Interviewer: The target is a transglycosylase SLT domain-containing protein.

Target sequence: MHFTQFKELVVIPTLKYLDPEIPYSETAADLLMMTAAHESLRCRYIKQYQGPALGVFQMEPATEKDIFDNYLIYRAPLLNKIKALMSEQDNQLIVNLGYATAMARVHYFRDHKALPLQNEDNYSAYIESLGDYAKRVYNTKEGKATPARYVTDYENWKADLY

Starting minibinder: MSIFEKFGLSDKEIDELIELAKKRFPGASKEDLKEALKIVLKAMPDGVNVEDYKDELIGRVVNVAYDIQKEKAKKQ

Folding the sequences together gives this model.
Amino acid sequence: MHFTQFKELVVIPTLKYLDPEIPYSETAADLLMMTAAHESLRCRYIKQYQGPALGVFQMEPATEKDIFDNYLIYRAPLLNKIKALMSEQDNQLIVNLGYATAMARVHYFRDHKALPLQNEDNYSAYIESLGDYAKRVYNTKEGKATPARYVTDYENWKADLY
Amino acid sequence: MSIFEKFGLSDKEIDELIELAKKRFPGASKEDLKEALKIVLKAMPDGVNVEDYKDELIGRVVNVAYDIQKEKAKKQ
Repeated sequence: MHFTQFKELVVIPTLKYLDPEIPYSETAADLLMMTAAHESLRCRYIKQYQGPALGVFQMEPATEKDIFDNYLIYRAPLLNKIKALMSEQDNQLIVNLGYATAMARVHYFRDHKALPLQNEDNYSAYIESLGDYAKRVYNTKEGKATPARYVTDYENWKADLY
Repeated sequence: MSIFEKFGLSDKEIDELIELAKKRFPGASKEDLKEALKIVLKAMPDGVNVEDYKDELIGRVVNVAYDIQKEKAKKQ
């Protein structure tokens, strides 16, 4: 997947669509790009080999169900926005990049901790903090990834911009 | 020192934040929105300027207020 095309044509438009129900920020766009960089190796695959995770953000069907049953059901404005992204086609996490992006953003937003602000004067501290955030929220305790791996996968994808 | 004083928030600024959150979630009581604001501020990094986070702060206050209402409903 081309880094700039995915960020500007899928991730940013989806996050702006979720605003104000989920506030848009440039940090949230970076976080989702970092998540896709690590979880599907730059959107290289859309289904986990020998596992349940689906789509470019590698969301498990159990997580998808939990978001609807225990989070979205209480938040009608947000629920309605998420449903409006969906078609009746099966495997929406795989076939619908906007829906997959929105659900990944919802999963992160369920955590109450604020996202770090972008910091051009201390980019190292910013990007390491973002890796910590991704590891803590998106990678389960059974996950073997490190925060540094999230950062490395993101930086490698970003550097392949031609 | 209260969490509000730690972030340099006056009573007027607290009231303005609660009113903005109330516009987003009219069904939430101001009491619940104020409790949500405390929870959100405690989850923020120390020394962060609240004005730089204002839009995210309001969205997170509304999000926590939904959780407070859900927890109150379980006790009934």

Designer: Every structure and change in binding described here is computed, not measured.

Interviewer: The first step mutates the binder with p.Arg24Leu, p.Ala43Tyr, p.Glu56Val and p.Asn63Phe. What happens?

Designer: The set is predicted to be severely damaging, and no reliable pose emerges. Binder Asn63, on helix 4, originally hydrogen-bonds to target Tyr71, Arg75 and the Phe109 backbone. A phenylalanine side chain cannot do that, though the other mutations may share the blame.

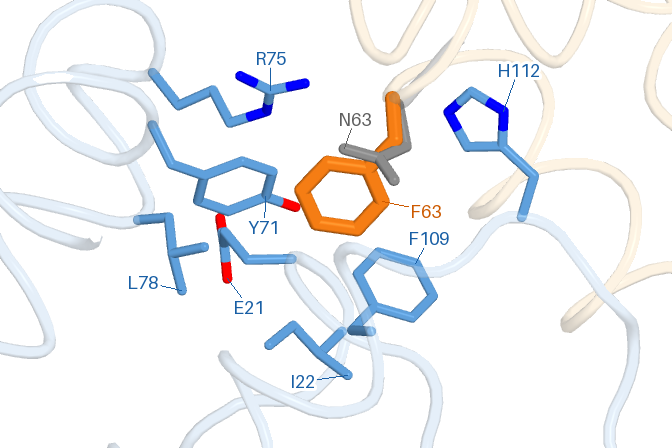
Binder p.Asn63Phe is overlaid on the earlier pose near target Tyr71, Arg75 and Phe109, with the old side chain gray, the new orange and target residues blue. These views use one predicted model apiece and draw its polar contacts as dashes; only those that persist from model to model count as bonds in the text.

Interviewer: What about p.Lys70Tyr?

Designer: It is predicted to be advantageous and becomes the reference, the design that subsequent mutations build on. This helix 4 position gives up a hydrogen bond to the target's Asn70 backbone but stays against target Tyr74, which gains a hydrogen bond from binder Asp67. An aromatic ring may suit that tyrosine better than a flexible lysine does.

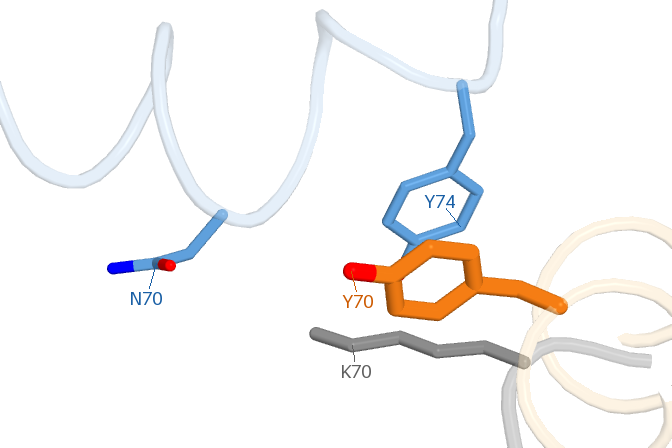
Binder p.Lys70Tyr appears beside target Asn70 and Tyr74.

Interviewer: And p.Arg60Ala?

Designer: That is predicted to be severely damaging, leaving no credible pose. From helix 4, binder Arg60 hydrogen-bonds to the backbone of the target loop at Asp111, His112 and Lys113, and rests against Phe109 and Ala114. Alanine has neither the reach nor the side-chain donors, so an anchor is probably lost.

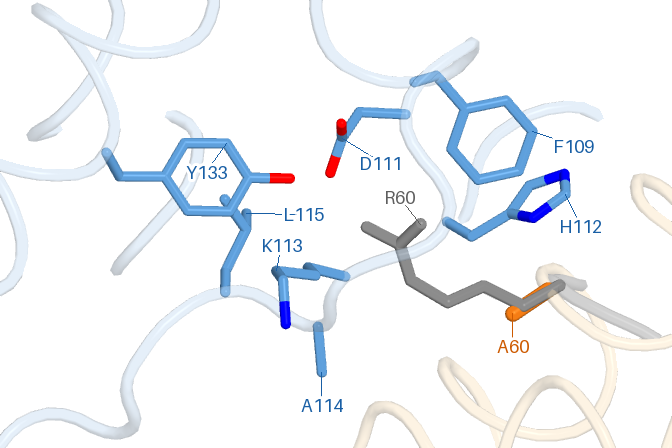
Binder p.Arg60Ala is shown with target Phe109 and Asp111 through Leu115.

Interviewer: How do p.Phe7Tyr, p.Gly27Glu, p.Ala43Tyr and p.Met44Leu fare?

Designer: Together they are predicted to be advantageous, and all enter the reference. On binder helix 3, Ala43 meets target His112, whereas Tyr43 also covers Lys113 and forms a backbone-to-backbone hydrogen bond with Ala114. Binder positions 7 and 27 make no lasting contact, and 44 only grazes the target. Elsewhere, binder Asp52 gains packing, Val64 loses it, and Asn63 loses its bond to target Phe109. Tyr43 is a plausible contributor, but its effect is not isolated.

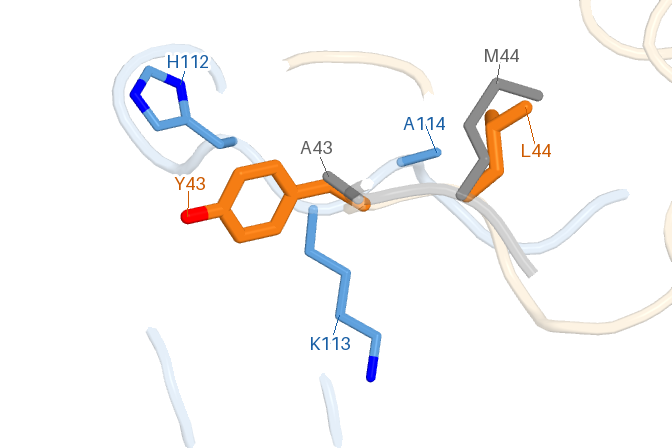
Binder p.Ala43Tyr and p.Met44Leu appear with target His112, Lys113 and Ala114.

Interviewer: What comes of p.Arg24Ile with p.Val40Ala?

Designer: The pair is predicted to be advantageous and is carried forward. On binder helix 2, Ile24 drops arginine's hydrogen bond to the target's Pro20 backbone but still lies against that nonpolar residue. Position 40 has no steady contact either way. Binder Arg60 and Asn63 gain bonds to the target's Phe109 backbone, and Glu56 settles against target Leu115, while binder Asp52 and Tyr53 lose some contact. The benefit may come from this reseating.

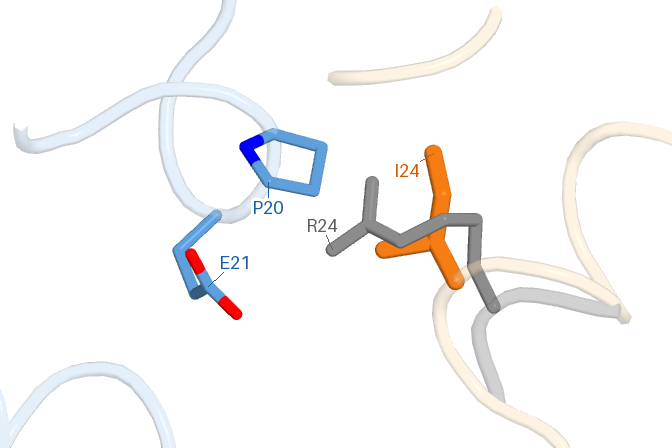
Binder p.Arg24Ile is drawn near target Pro20 and Glu21.

Interviewer: What about p.Glu56Asp, p.Arg60Leu, p.Asn63Arg and p.Asp67Asn?

Designer: This step is predicted to be severely damaging, and the binder cannot be placed with confidence. Leucine cannot reproduce Arg60's bonds to the target loop, and neutral asparagine cannot keep Asp67's salt bridge to target Arg75. Either loss on helix 4 could matter.

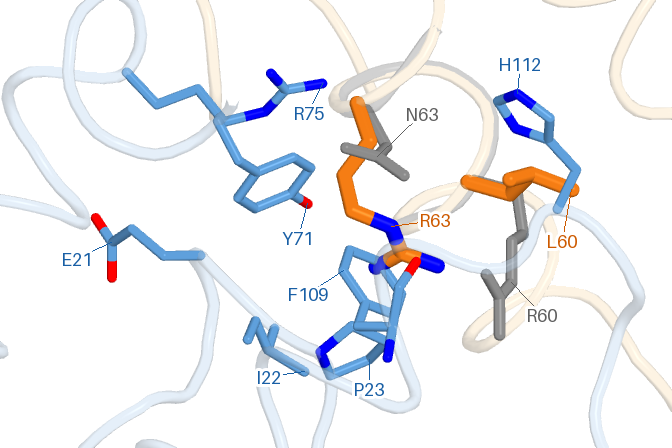
Binder p.Asn63Arg and p.Arg60Leu are overlaid on the earlier pose near target Tyr71, Arg75 and Phe109.

Interviewer: And p.Arg60Trp alone?

Designer: It is predicted to be strongly damaging. Tryptophan lies against target Phe109, Lys113 and Ala114 but makes none of arginine's hydrogen bonds, and binder Tyr43, Tyr53 and Asn63 also lose contacts. Bulk apparently cannot replace bonding to the backbone, even though arginine sits close to the like charge of target Arg105.

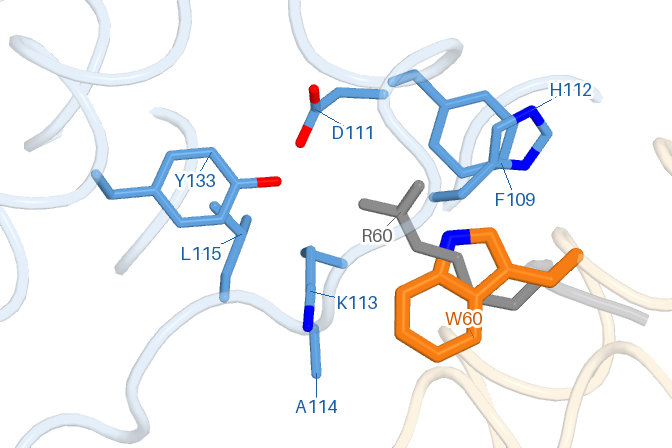
Binder p.Arg60Trp appears with target Phe109, Lys113 and Ala114.

Interviewer: What happens with p.Tyr43Ile, p.Pro45Val, p.Glu56Asn and p.Gly59Pro?

Designer: They are predicted to be severely damaging, with no dependable pose to inspect. Proline at 59 could distort binder helix 4, and isoleucine removes the ring that lies on target His112 and Lys113, but the causes cannot be separated.

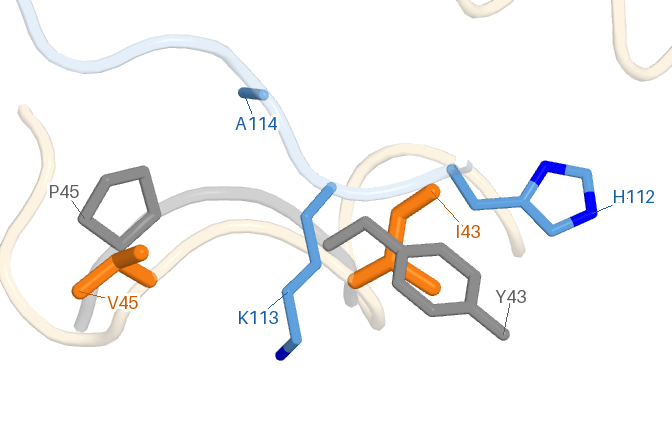
Binder p.Tyr43Ile and p.Pro45Val are overlaid on the earlier pose beside target His112, Lys113 and Ala114.

Interviewer: How about p.Asp52Val, p.Glu56Asp, p.Arg60Lys and p.Tyr66Lys?

Designer: The combination is predicted to be strongly damaging. Binder Val52 gains contact with target Leu117, but the shorter Asp56 loses its hold on Leu115. Lys60 keeps bonds to the target backbone at Phe109 and Asp111 but not Lys113, and Lys66 touches target Arg75 without Tyr74. Preserving charge at 56 and 60 may not be enough when reach and shape change.

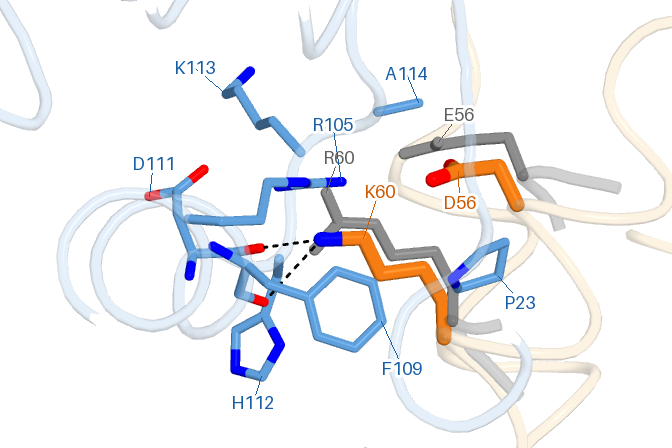
Binder p.Arg60Lys and p.Glu56Asp are shown with target Phe109, Asp111, Lys113 and Ala114.

Interviewer: What does p.Asn63Val do?

Designer: It is predicted to be severely damaging. The binder adopts a different pose, with Val63 against target Met1 and Leu97 instead of Tyr71, Arg75 and Phe109. Valine is similar in size but has no side-chain amide, which suggests that asparagine's hydrogen bonds help determine where the binder sits.

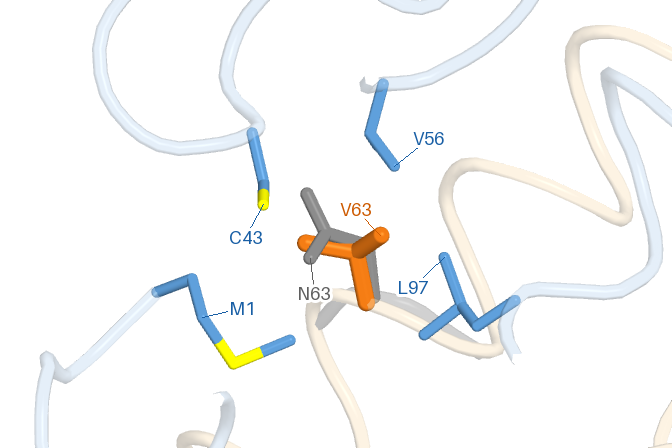
Binder p.Asn63Val appears near target Met1 and Leu97, with the old binder overlaid on the new pose.

Interviewer: And p.Tyr43Gln, p.Glu56Val, p.Arg60Gln and p.Asn63Glu?

Designer: These are predicted to be severely damaging, and no convincing complex forms. Binder positions 60 and 63 stay polar, but glutamine offers fewer hydrogen-bond donors than arginine, and glutamate's side chain offers none. Polarity alone is probably insufficient.

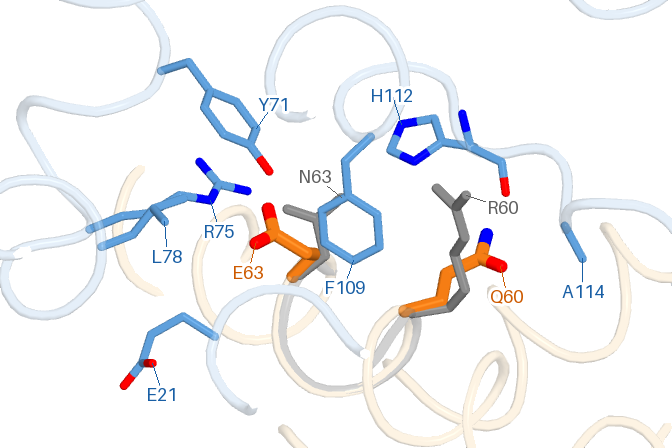
Binder p.Arg60Gln and p.Asn63Glu are overlaid on the earlier pose near target Tyr71, Arg75 and Phe109.

Interviewer: What follows from p.Ile24Arg, p.Tyr43Gly, p.Leu44Met and p.Tyr70Phe?

Designer: The step is predicted to be strongly damaging. Binder Gly43 keeps the backbone bond to target Ala114 but no longer covers His112 and Lys113, and binder Glu56 loses its packing too. Arg24 regains its bond to target Pro20, Met44 remains marginal, and Phe70 still meets target Tyr74. Losing the ring at 43, with glycine perhaps loosening helix 3, is a plausible but unproven cause.

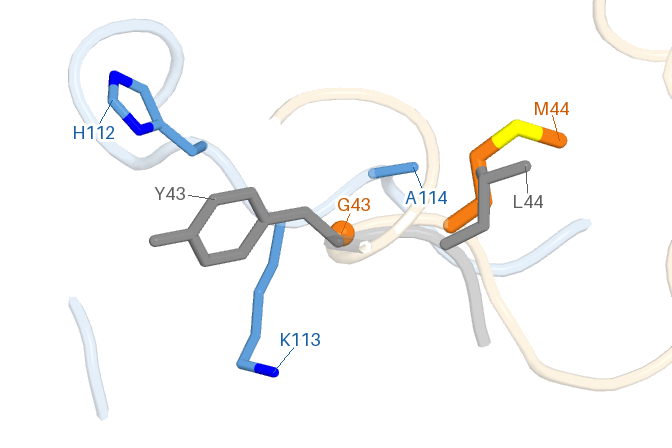
Binder p.Tyr43Gly and p.Leu44Met are drawn with target His112, Lys113 and Ala114.

Interviewer: How do p.Pro45Trp, p.Glu56Val, p.Asn63Gln and p.Val64Thr fare?

Designer: They are predicted to be severely damaging, and the pose is uncertain. Glutamine keeps the amide at binder position 63, but its extra length might misplace it against target Tyr71 and Arg75. The accompanying mutations could equally be responsible.

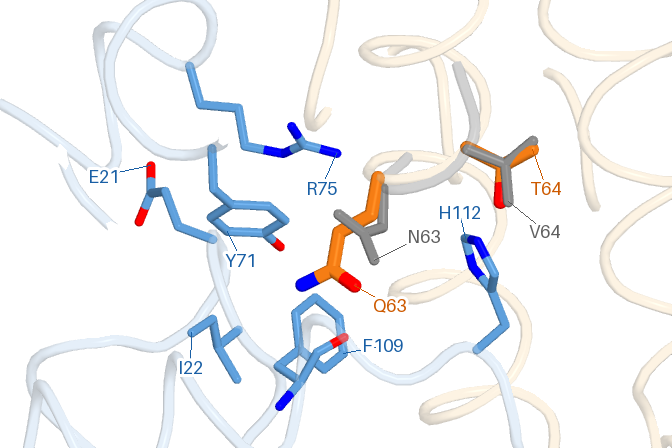
Binder p.Asn63Gln and p.Val64Thr are overlaid on the earlier pose near target Tyr71, Arg75 and His112.

Interviewer: What about p.Pro45Met with p.Glu56Tyr?

Designer: The pair is predicted to be damaging, though less so than the previous step. Binder Tyr56 bonds to the target backbone at His112 instead of Leu115 and lies against Lys113 and Ala114, while Met45, in a binder loop, only brushes the target. Binder Tyr43 and Tyr53 lose their bonds to the target backbone, which new contacts from Asp52 and Arg60 apparently do not offset.

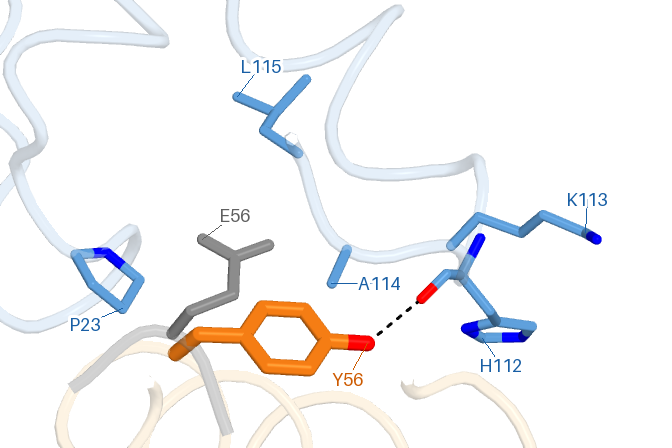
Binder p.Glu56Tyr is shown beside target His112 through Leu115.

Interviewer: And p.Tyr43Phe, p.Tyr53Glu, p.Arg60Lys and p.Tyr66Phe?

Designer: This set is predicted to be severely damaging and yields no trustworthy pose. Rings survive at binder positions 43 and 66, so suspicion falls more on lysine at 60 and on losing Tyr53, which lies against target Ala114 and Leu117.

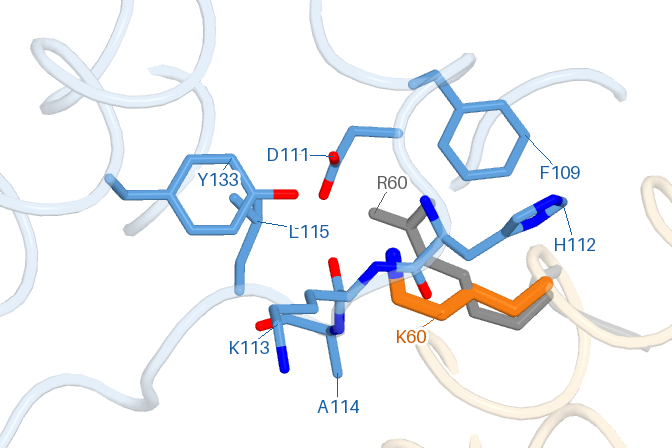
Binder p.Arg60Lys is overlaid on the earlier pose near target Phe109, Asp111 and Lys113.

Interviewer: What happens with p.Glu56Leu, p.Gly59Phe, p.Arg60Thr and p.Tyr66Gln?

Designer: They are predicted to be severely damaging, with the binder's placement unresolved. Threonine is probably too short to bond to the target loop as Arg60 does, and phenylalanine at 59 may crowd target Pro23 and Phe109.

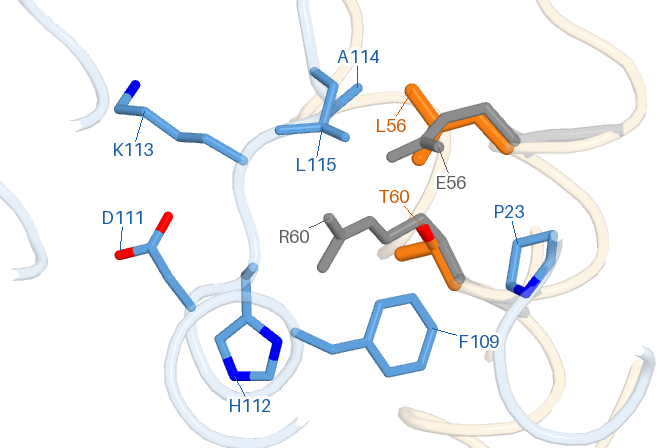
Binder p.Arg60Thr and p.Glu56Leu are overlaid on the earlier pose near target Phe109 and Asp111 through Leu115.

Interviewer: Which design is best overall?

Designer: The reference from the fifth step, carrying p.Phe7Tyr, p.Arg24Ile, p.Gly27Glu, p.Val40Ala, p.Ala43Tyr, p.Met44Leu and p.Lys70Tyr. It is predicted to bind far better than the start, with a confidently modelled interface.

Its sequence: MSIFEKYGLSDKEIDELIELAKKIFPEASKEDLKEALKIALKYLPDGVNVEDYKDELIGRVVNVAYDIQYEKAKKQ

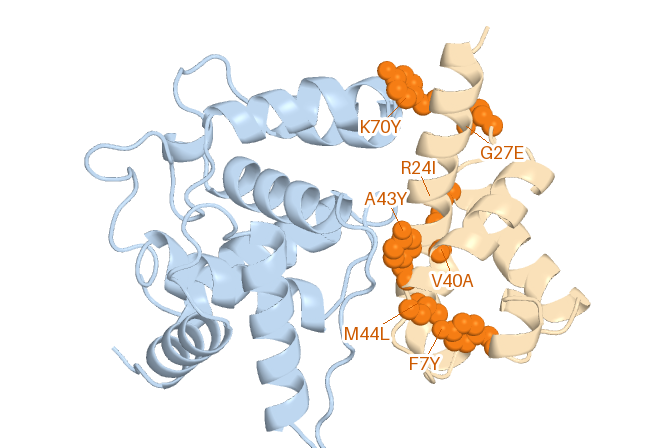
The whole final complex shows the target in pale blue, the binder in pale orange and side chains that differ from the start as orange spheres.

Interviewer: What does this target want from a binder?

Designer: The predictions favor polar anchors on binder helix 4: Arg60 to bond with the target backbone at Phe109, Asp111 and Lys113, and Asn63 to engage target Tyr71, Arg75 and Phe109. Single mutations support both, as well as tyrosine at 70 against target Tyr74.

With less direct support, they favor binder Tyr66 and an acidic Asp67 beside target Tyr74 and Arg75, and a nonpolar Ile24 on target Pro20. Binder Tyr43, Tyr53 and Glu56 combine packing with backbone bonds along the target loop from His112 to Leu117.

They disfavor trading the anchors' hydrogen bonds for small or hydrophobic side chains. Even conservative swaps at 56, 60 and 63 deserve caution, as do glycine at 43 and proline or bulk at 59, although these appear only alongside other mutations.